Side-chain changes in a nanobody against an INAD PDZ domain

The target is a PDZ domain from Inactivation-no-after-potential D (INAD), the scaffold protein that organizes light signaling in the eye of Drosophila melanogaster. The site lies mostly on the domain's strands and nearby loops, where hydrophobic side chains and exposed backbone sit among charged residues.

The target sequence is: MVTLDKTGKKSFGICIVRGEVKDSPNTKTTGIFIKGIVPDSPAHLCGRLKVGDRILSLNGKDVRNSTEQAVIDLIKEADFKIELEIQTFD

The starting binder is a nanobody of 118 residues: ELQLVESGGGLVQAGGSLTVSCAASGRTSSIKVMGWSRQAPGKERELVAVIVRRIITFYADTVKGRFTISRDNAKNTLYLQMNSLKPEDTAMYYCAANRVYSSNFAYWGQGTQVTVSG

This is the structural model for those sequences.
């Protein structure tokens, strides 16, 4: 669980996309992935996020099957804080 | 020093297919992210496809379902398979890489031209 706070900032600094991850040789899972982190943003400064991380939930809402636009809208509707449940692939 | 060299560009008819390749040499073991960008004359460079550690892929909306990125670590080669090509896909295609988990790529090839006639 990662919390971002944009107090005093224009944005949280995450860019997202629907992408794919290969779960096993014969299966792929789609999801919402971080495709970019804005320099000097809350996301960058927190140091816990990176390109390729998957967002599982946003403020408790499961976004695994959400569209990119639905997640963008949730971020825009958020107040000064968001909580992200993140899956990292090593 | 990490070097990227693209190949496989050329002229292709609309509706056709083409694969472009990118050979990576030098310190390749530290590469975290690779991708393809393209730039048409008079337009800004556009990120086309990204692959993170061979298993996570994502694409620009304009190419989803038509393009496939892949990476062969044994050959240190990145591929972009382009199907159902359109004249709008005409551009210089650049291979790019980063040693950190960022799509603000630090390393770039010189590009390979893809021209789609239609």
């Amino acid at each position: 669980m990662v919390t971002l706070d944009k107090t005093g900032k224009k944005s949280f600094g995450i860019c997202i996309v629907r992408g794919e991850v290969k779960d096993s040789p014969n299966t792929k899972t789609t999801g919402i992935f971080i495709k970019g982190i804005v320099p000097d943003s809350p996301a960058h400064l927190c140091g816990r996020l990176k390109v390729g991380d998957r967002i599982l939930s946003l403020n408790g809402k499961d976004v695994r099957n959400s569209t990119e636009q639905a997640v963008i809208d949730l971020i825009k509707e958020a107040d000064f804080k968001i909580e992200l449940e993140i899956q990292t692939f090593d | 020093e990490l070097q990227l060299v693209e190949s496989g560009g050329g002229l292709v008819q609309a509706g056709g297919s083409l694969t472009v390749s990118c050979a990576a040499s030098g310190r390749t073991s530290s590469i975290k992210v690779m991708g393809w960008s393209r730039q048409a004359p008079g337009k800004e460079r556009e990120l086309v496809a990204v692959i993170v550690r061979r298993i996570i892929t994502f694409y620009a909306d304009t190419v989803k379902g038509r393009f496939t990125i892949s990476r062969d670590n044994a050959k240190n080669t990145l591929y972009l398979q382009m199907n159902s090509l359109k004249p709008e896909d005409t551009a210089m295609y650049y291979c790019a890489a980063n040693r950190v988990y960022s799509s603000n790529f630090a390393y770039w090839g010189q590009g390979t031209q893809v021209t789609v006639s239609g």

All structures and effects on binding here are a prediction model's estimates, not measurements. Residues are numbered sequentially along each chain, without an antibody numbering scheme.

In the starting design, the binder's CDR2 lies against the target's strands and reaches the end of its chain, at F89 and D90. CDR3 meets target K35, K50 and V51, and the framework approaches target E68, in a helix. Each variant is made from, and compared with, the best design so far, called the parent.

The first variant is V52N, in CDR2, where the binder's valine rests against target G52. If this change goes ahead, the parent is predicted to remain the better binder. The variant has no reliably modelled pose, so its contacts are unknown. Glycine leaves a bare patch of target surface, and a polar amide may cover it less well than valine does.

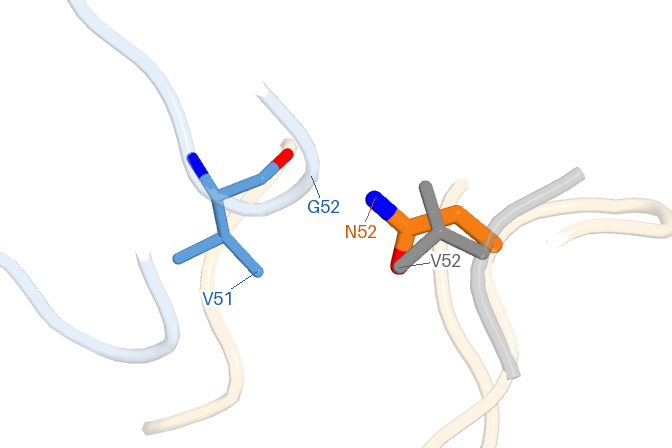
V52N is overlaid on the parent's pose near target V51 and G52, with the old side chain gray, the new one orange and target residues blue. Dashes in these pictures mark polar contacts in a single prediction; the text goes by what most predictions agree on, which may be fewer bonds.

I55W+F58Q+Y101Q spans two binder loops. I55 shares a backbone hydrogen bond with target K22, and F58 lies against target V17 and K35. Y101 leans on target K50 while its backbone bonds to that of V51. The variant's predicted binding falls short of the parent's, and no clear pose emerges. Trading two aromatic rings for glutamines probably costs packing, though the bulky tryptophan could also be responsible.

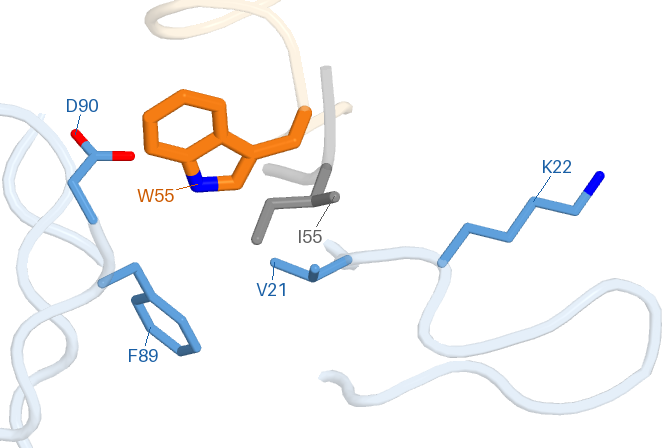
I55W is shown with target V21, K22, F89 and D90.

S103Y replaces a CDR3 serine that hydrogen-bonds to the backbone of target K35. Relative to the parent, predicted affinity decreases. The binder can no longer be placed with confidence. Tyrosine keeps a hydroxyl, but at the far end of a rigid ring that may neither fit here nor allow the same bond.

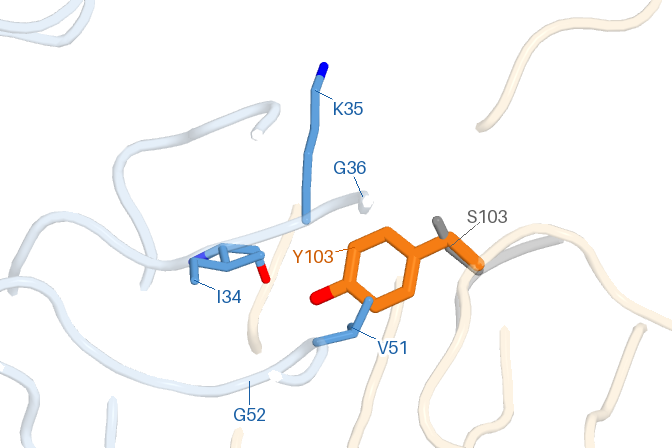
S103Y is overlaid on the parent's pose beside target I34, K35, G36, V51 and G52.

Y59F removes the hydroxyl from a CDR2 tyrosine that only grazes target V17. With this change, the modelled association seems to deteriorate, and the pose becomes uncertain. Such a faint contact does not explain the result.

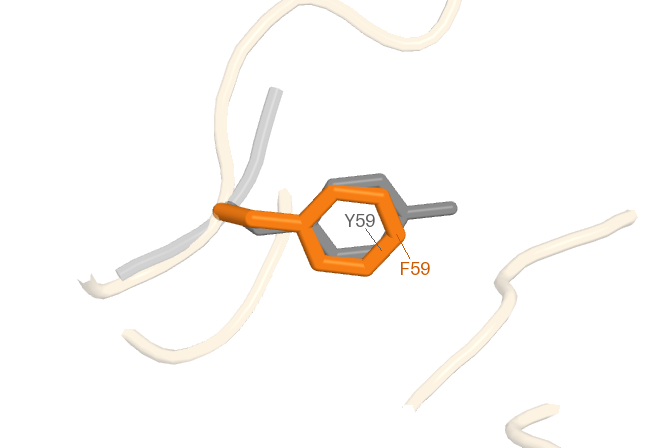
Y59F is overlaid on the parent's pose, with no target residue close enough to draw.

F58I exchanges the binder ring that lies against target V17 and K35 for a branched aliphatic side chain. The binder is expected to bind less tightly, and it has no dependable pose. Since isoleucine is also hydrophobic, the position probably depends on phenylalanine's flat shape or reach.

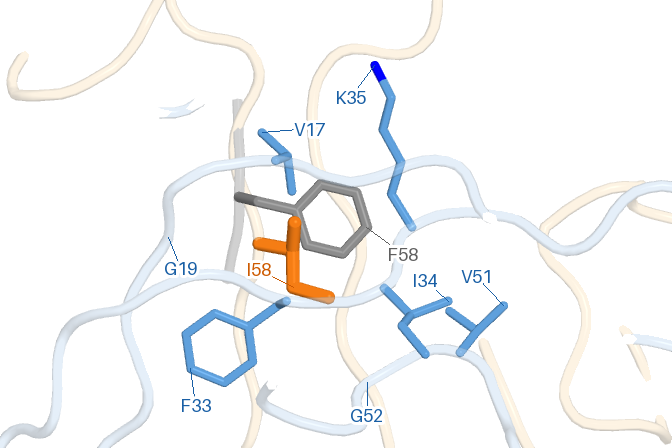
F58I is shown among target V17, G19, F33, I34, K35, V51 and G52.

T57L alters a CDR2 residue whose backbone hydrogen-bonds to that of target E20. The computed interface is likely worse than the parent's, with the pose unresolved. Leucine has the same backbone groups, so the effect may be indirect. Threonine branches at its beta carbon, which favors the extended shape needed to pair with a strand.

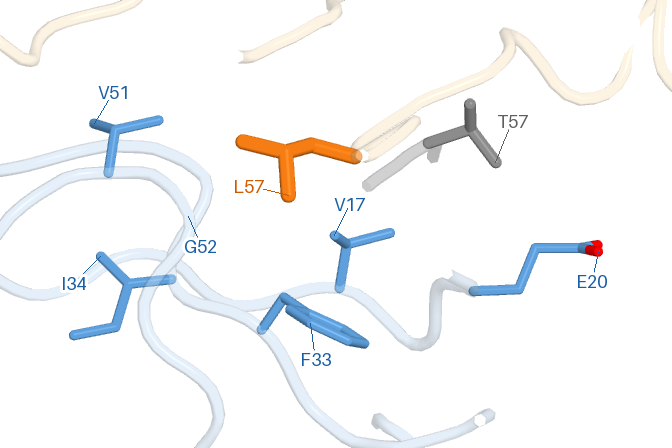
T57L is shown with target V17, E20, F33, I34, V51 and G52.

R53N shortens a CDR2 side chain that lies against target F89 and D90 and hydrogen-bonds to the backbone of both. With this change, the variant is predicted to outperform the parent. N53 keeps just the bond to the F89 backbone. A short amide may make that bond at a lower cost in flexibility than a long arginine, although the contacts alone do not show why it wins. The R53N design becomes the parent.

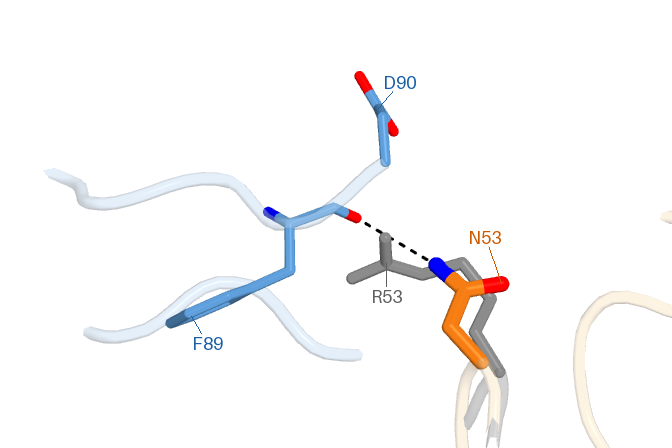
R53N is shown beside target F89 and D90.

Next comes I55V+F58W+S102E. In this parent, binder I55 sits against target V21 and F89 as well as bonding to the K22 backbone. F58 covers target V17 and K35, and S102 brushes target V51. The variant's predicted binding falls far below the parent's, with no trustworthy pose. Valine may be too short, tryptophan too large or glutamate awkward beside a hydrophobic residue, and these effects cannot be separated.

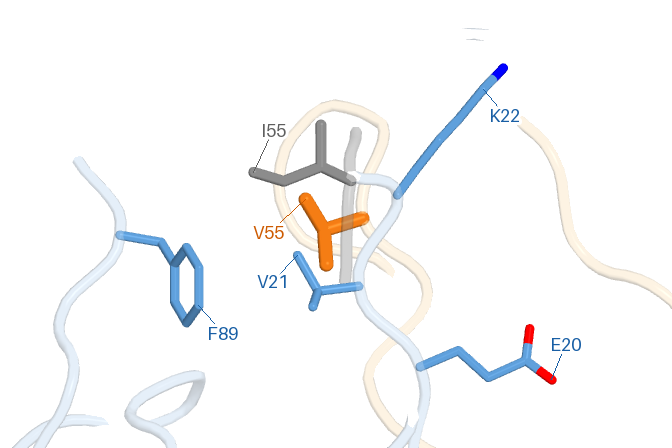
I55V is overlaid on the parent's pose near target E20, V21, K22 and F89.

Y101L changes the CDR3 tyrosine that rests on target K50 and shares a backbone hydrogen bond with target V51. Predicted affinity drops sharply from the parent's level, and the binder's placement is unclear. An aromatic ring can lie along the hydrocarbon stem of a lysine and interact favorably with its charge. Leucine is probably a poor substitute for that broad face.

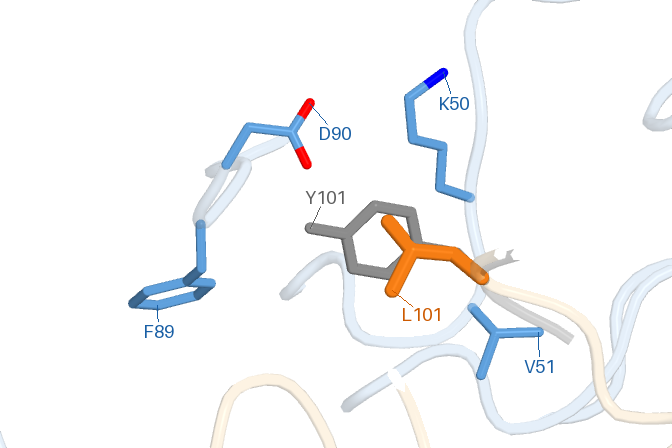
Y101L is shown with target K50, V51, F89 and D90.

V52E+F58Y+Y59F stays within CDR2, where V52 meets target G52, F58 meets target V17 and K35, and Y59 skims V17. The modelled association seems to deteriorate greatly, leaving no reliable pose. Burying a charge against glycine could be costly, as could adding a hydroxyl to a closely fitted ring. Y59F was also unfavorable alone, so no single change can take the blame.

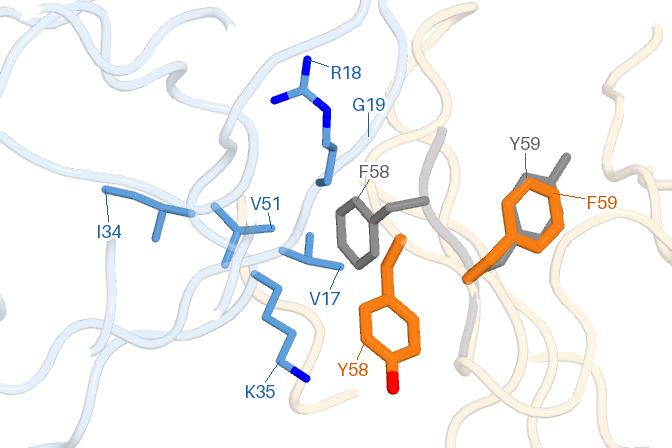
F58Y and Y59F are overlaid on the parent's pose with target V17, R18, G19, I34, K35 and V51.

S103L puts leucine in place of the binder serine that bonds to the backbone of target K35. The binder is expected to bind more tightly. L103 now nestles against target K35 and V51, while both the serine's hydrogen bond and the backbone bond between binder Y101 and target V51 disappear. The nonpolar contact apparently outweighs those losses, and leucine may fit where the longer, stiffer tyrosine did not. S103L joins R53N in the parent.

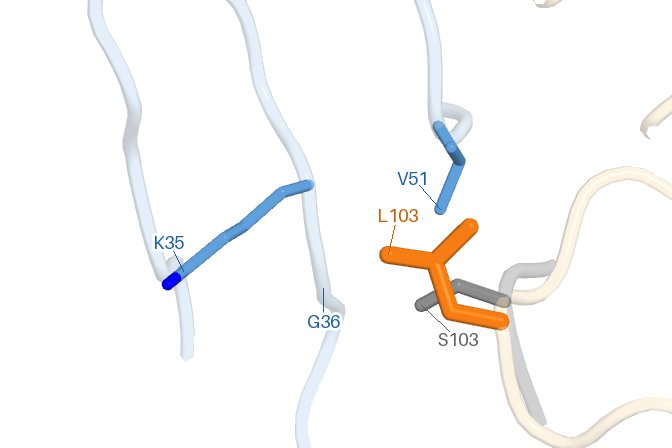
S103L is shown beside target K35, G36 and V51.

I56L+F58T+Y101W changes three of the binder's packing residues. I56 sits among target V21, F33, G52 and F89, F58 lies on V17 and K35, and Y101 lies on K50. The computed interface is likely far worse than the parent's, and no pose stands out. Losing the ring at 58 is a plausible cause, given F58I, but the reshaped side chain at 56 and the larger ring at 101 may contribute.

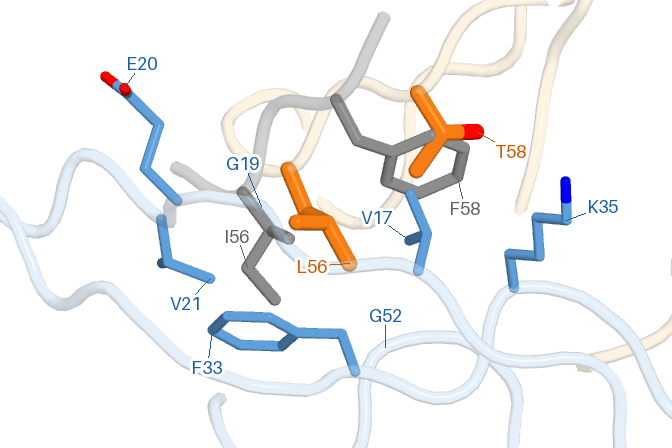
I56L and F58T are shown among target V17, G19, E20, V21, F33, K35 and G52.

S102T adds a methyl group to the CDR3 serine at the edge of target V51. If this change goes ahead, the variant is predicted to roughly match the parent. T102 makes the same glancing contact, so the methyl probably finds little extra surface to cover. The parent keeps its serine.

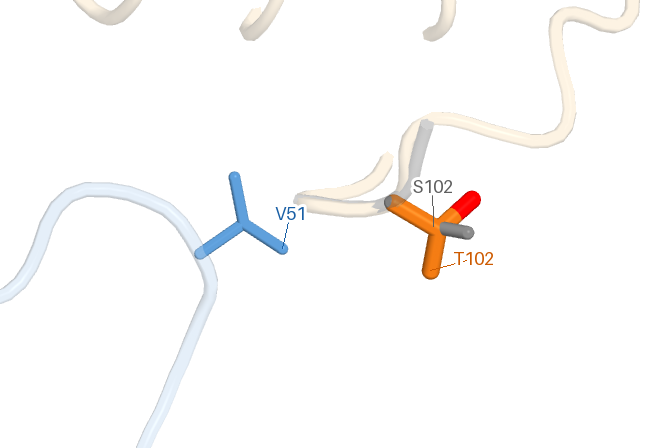
S102T is shown next to target V51.

F58L places leucine where the binder's phenylalanine meets target V17 and K35. The variant is predicted to underperform the parent by a wide margin, and its pose is uncertain. Both leucine and isoleucine have now fallen short here as single changes, which strengthens the inference that this surface prefers a flat ring.

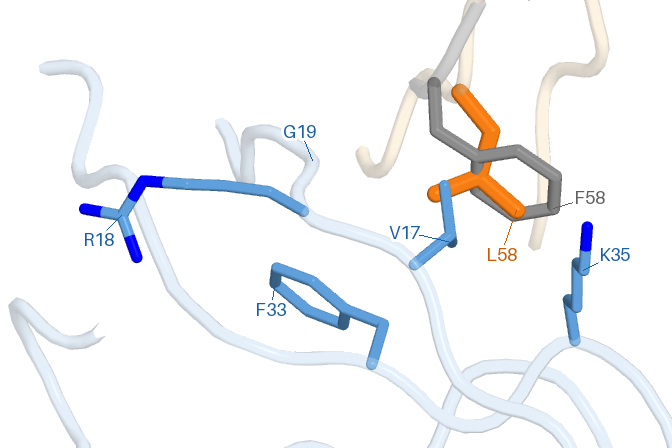
F58L is overlaid on the parent's pose near target V17, R18, G19, F33 and K35.

I55F+I56L+S102R alters two neighboring isoleucines and the serine that brushes target V51. Binder I55 contacts target V21, F89 and the K22 backbone, while I56 fits among target V21, F33, G52 and F89. Against the parent, predicted affinity decreases steeply, with no convincing pose. Both isoleucine replacements remove beta branching, which might disturb the packing and the extended backbone together. An effect of the new arginine cannot be excluded.

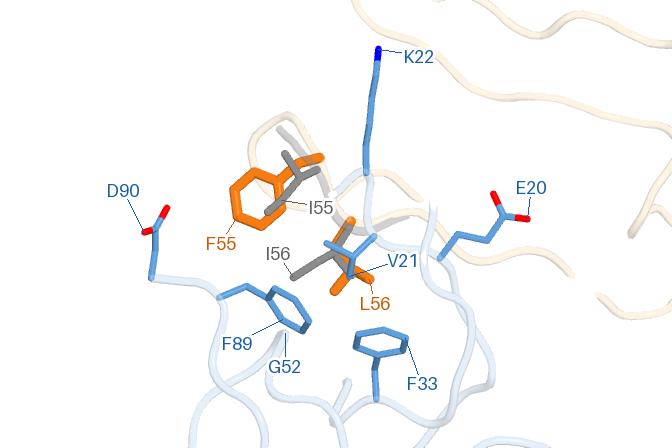
I55F and I56L are shown with target E20, V21, K22, F33, G52, F89 and D90.

In R54G+Y59F+L103I, binder R54 starts with no consistent target contact, Y59 grazes target V17, and L103 presses against target K35 and V51. With these changes, the modelled association seems to improve. G54 still has no steady contact, F59 still grazes V17, and I103 touches K35 and V51 only lightly, so the contacts do not explain the gain. Glycine might ease the CDR2 turn, but no change can be credited individually. All three are carried forward, including Y59F, which was unfavorable alone in the starting design.

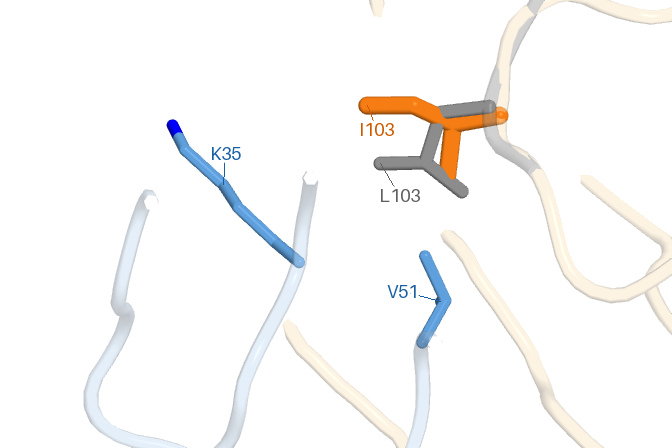
L103I is shown beside target K35 and V51.

The best design overall is therefore R53N+R54G+Y59F+S103I relative to the start. It is predicted to bind far better than the starting nanobody, and its interface is modelled with confidence.

Its sequence is: ELQLVESGGGLVQAGGSLTVSCAASGRTSSIKVMGWSRQAPGKERELVAVIVNGIITFFADTVKGRFTISRDNAKNTLYLQMNSLKPEDTAMYYCAANRVYSINFAYWGQGTQVTVSG

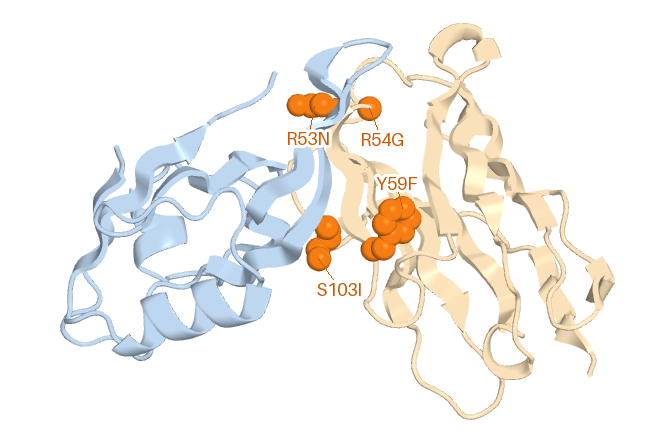
The whole final complex is shown with the target pale blue, the binder pale orange and the side chains that differ from the start as orange spheres.

Against this target, the predictions favor a binder whose CDR2 combines backbone pairing with closely fitted hydrophobic side chains. Binder I55 and T57 bond to the backbones of target K22 and E20, I56 fills the patch formed by target V21, F33, G52 and F89, and V52 covers G52. All four are beta-branched, and every variant replacing one fares worse, although 55 and 56 change only in combinations. In the framework, K64 forms a salt bridge with target E68 and D61 sits near that same negative charge, but neither is tested.

The predictions also favor two aromatic rings, binder F58 against target V17 and K35, and binder Y101 against target K50. At binder position 53, they prefer asparagine to arginine for bonding to the backbone of target F89. At 103 they favor a medium-sized aliphatic side chain near target K35 and V51, with the cleanest evidence for leucine. Position 102 accepts serine or threonine, while G54 and F59 are supported only as part of a group.

The changes to avoid, on these predictions, are aliphatic replacements for the rings at 58 and 101, a polar side chain at 52, leucine at 57 and tyrosine at 103. At this site, the shape of a side chain appears to matter as well as how hydrophobic it is.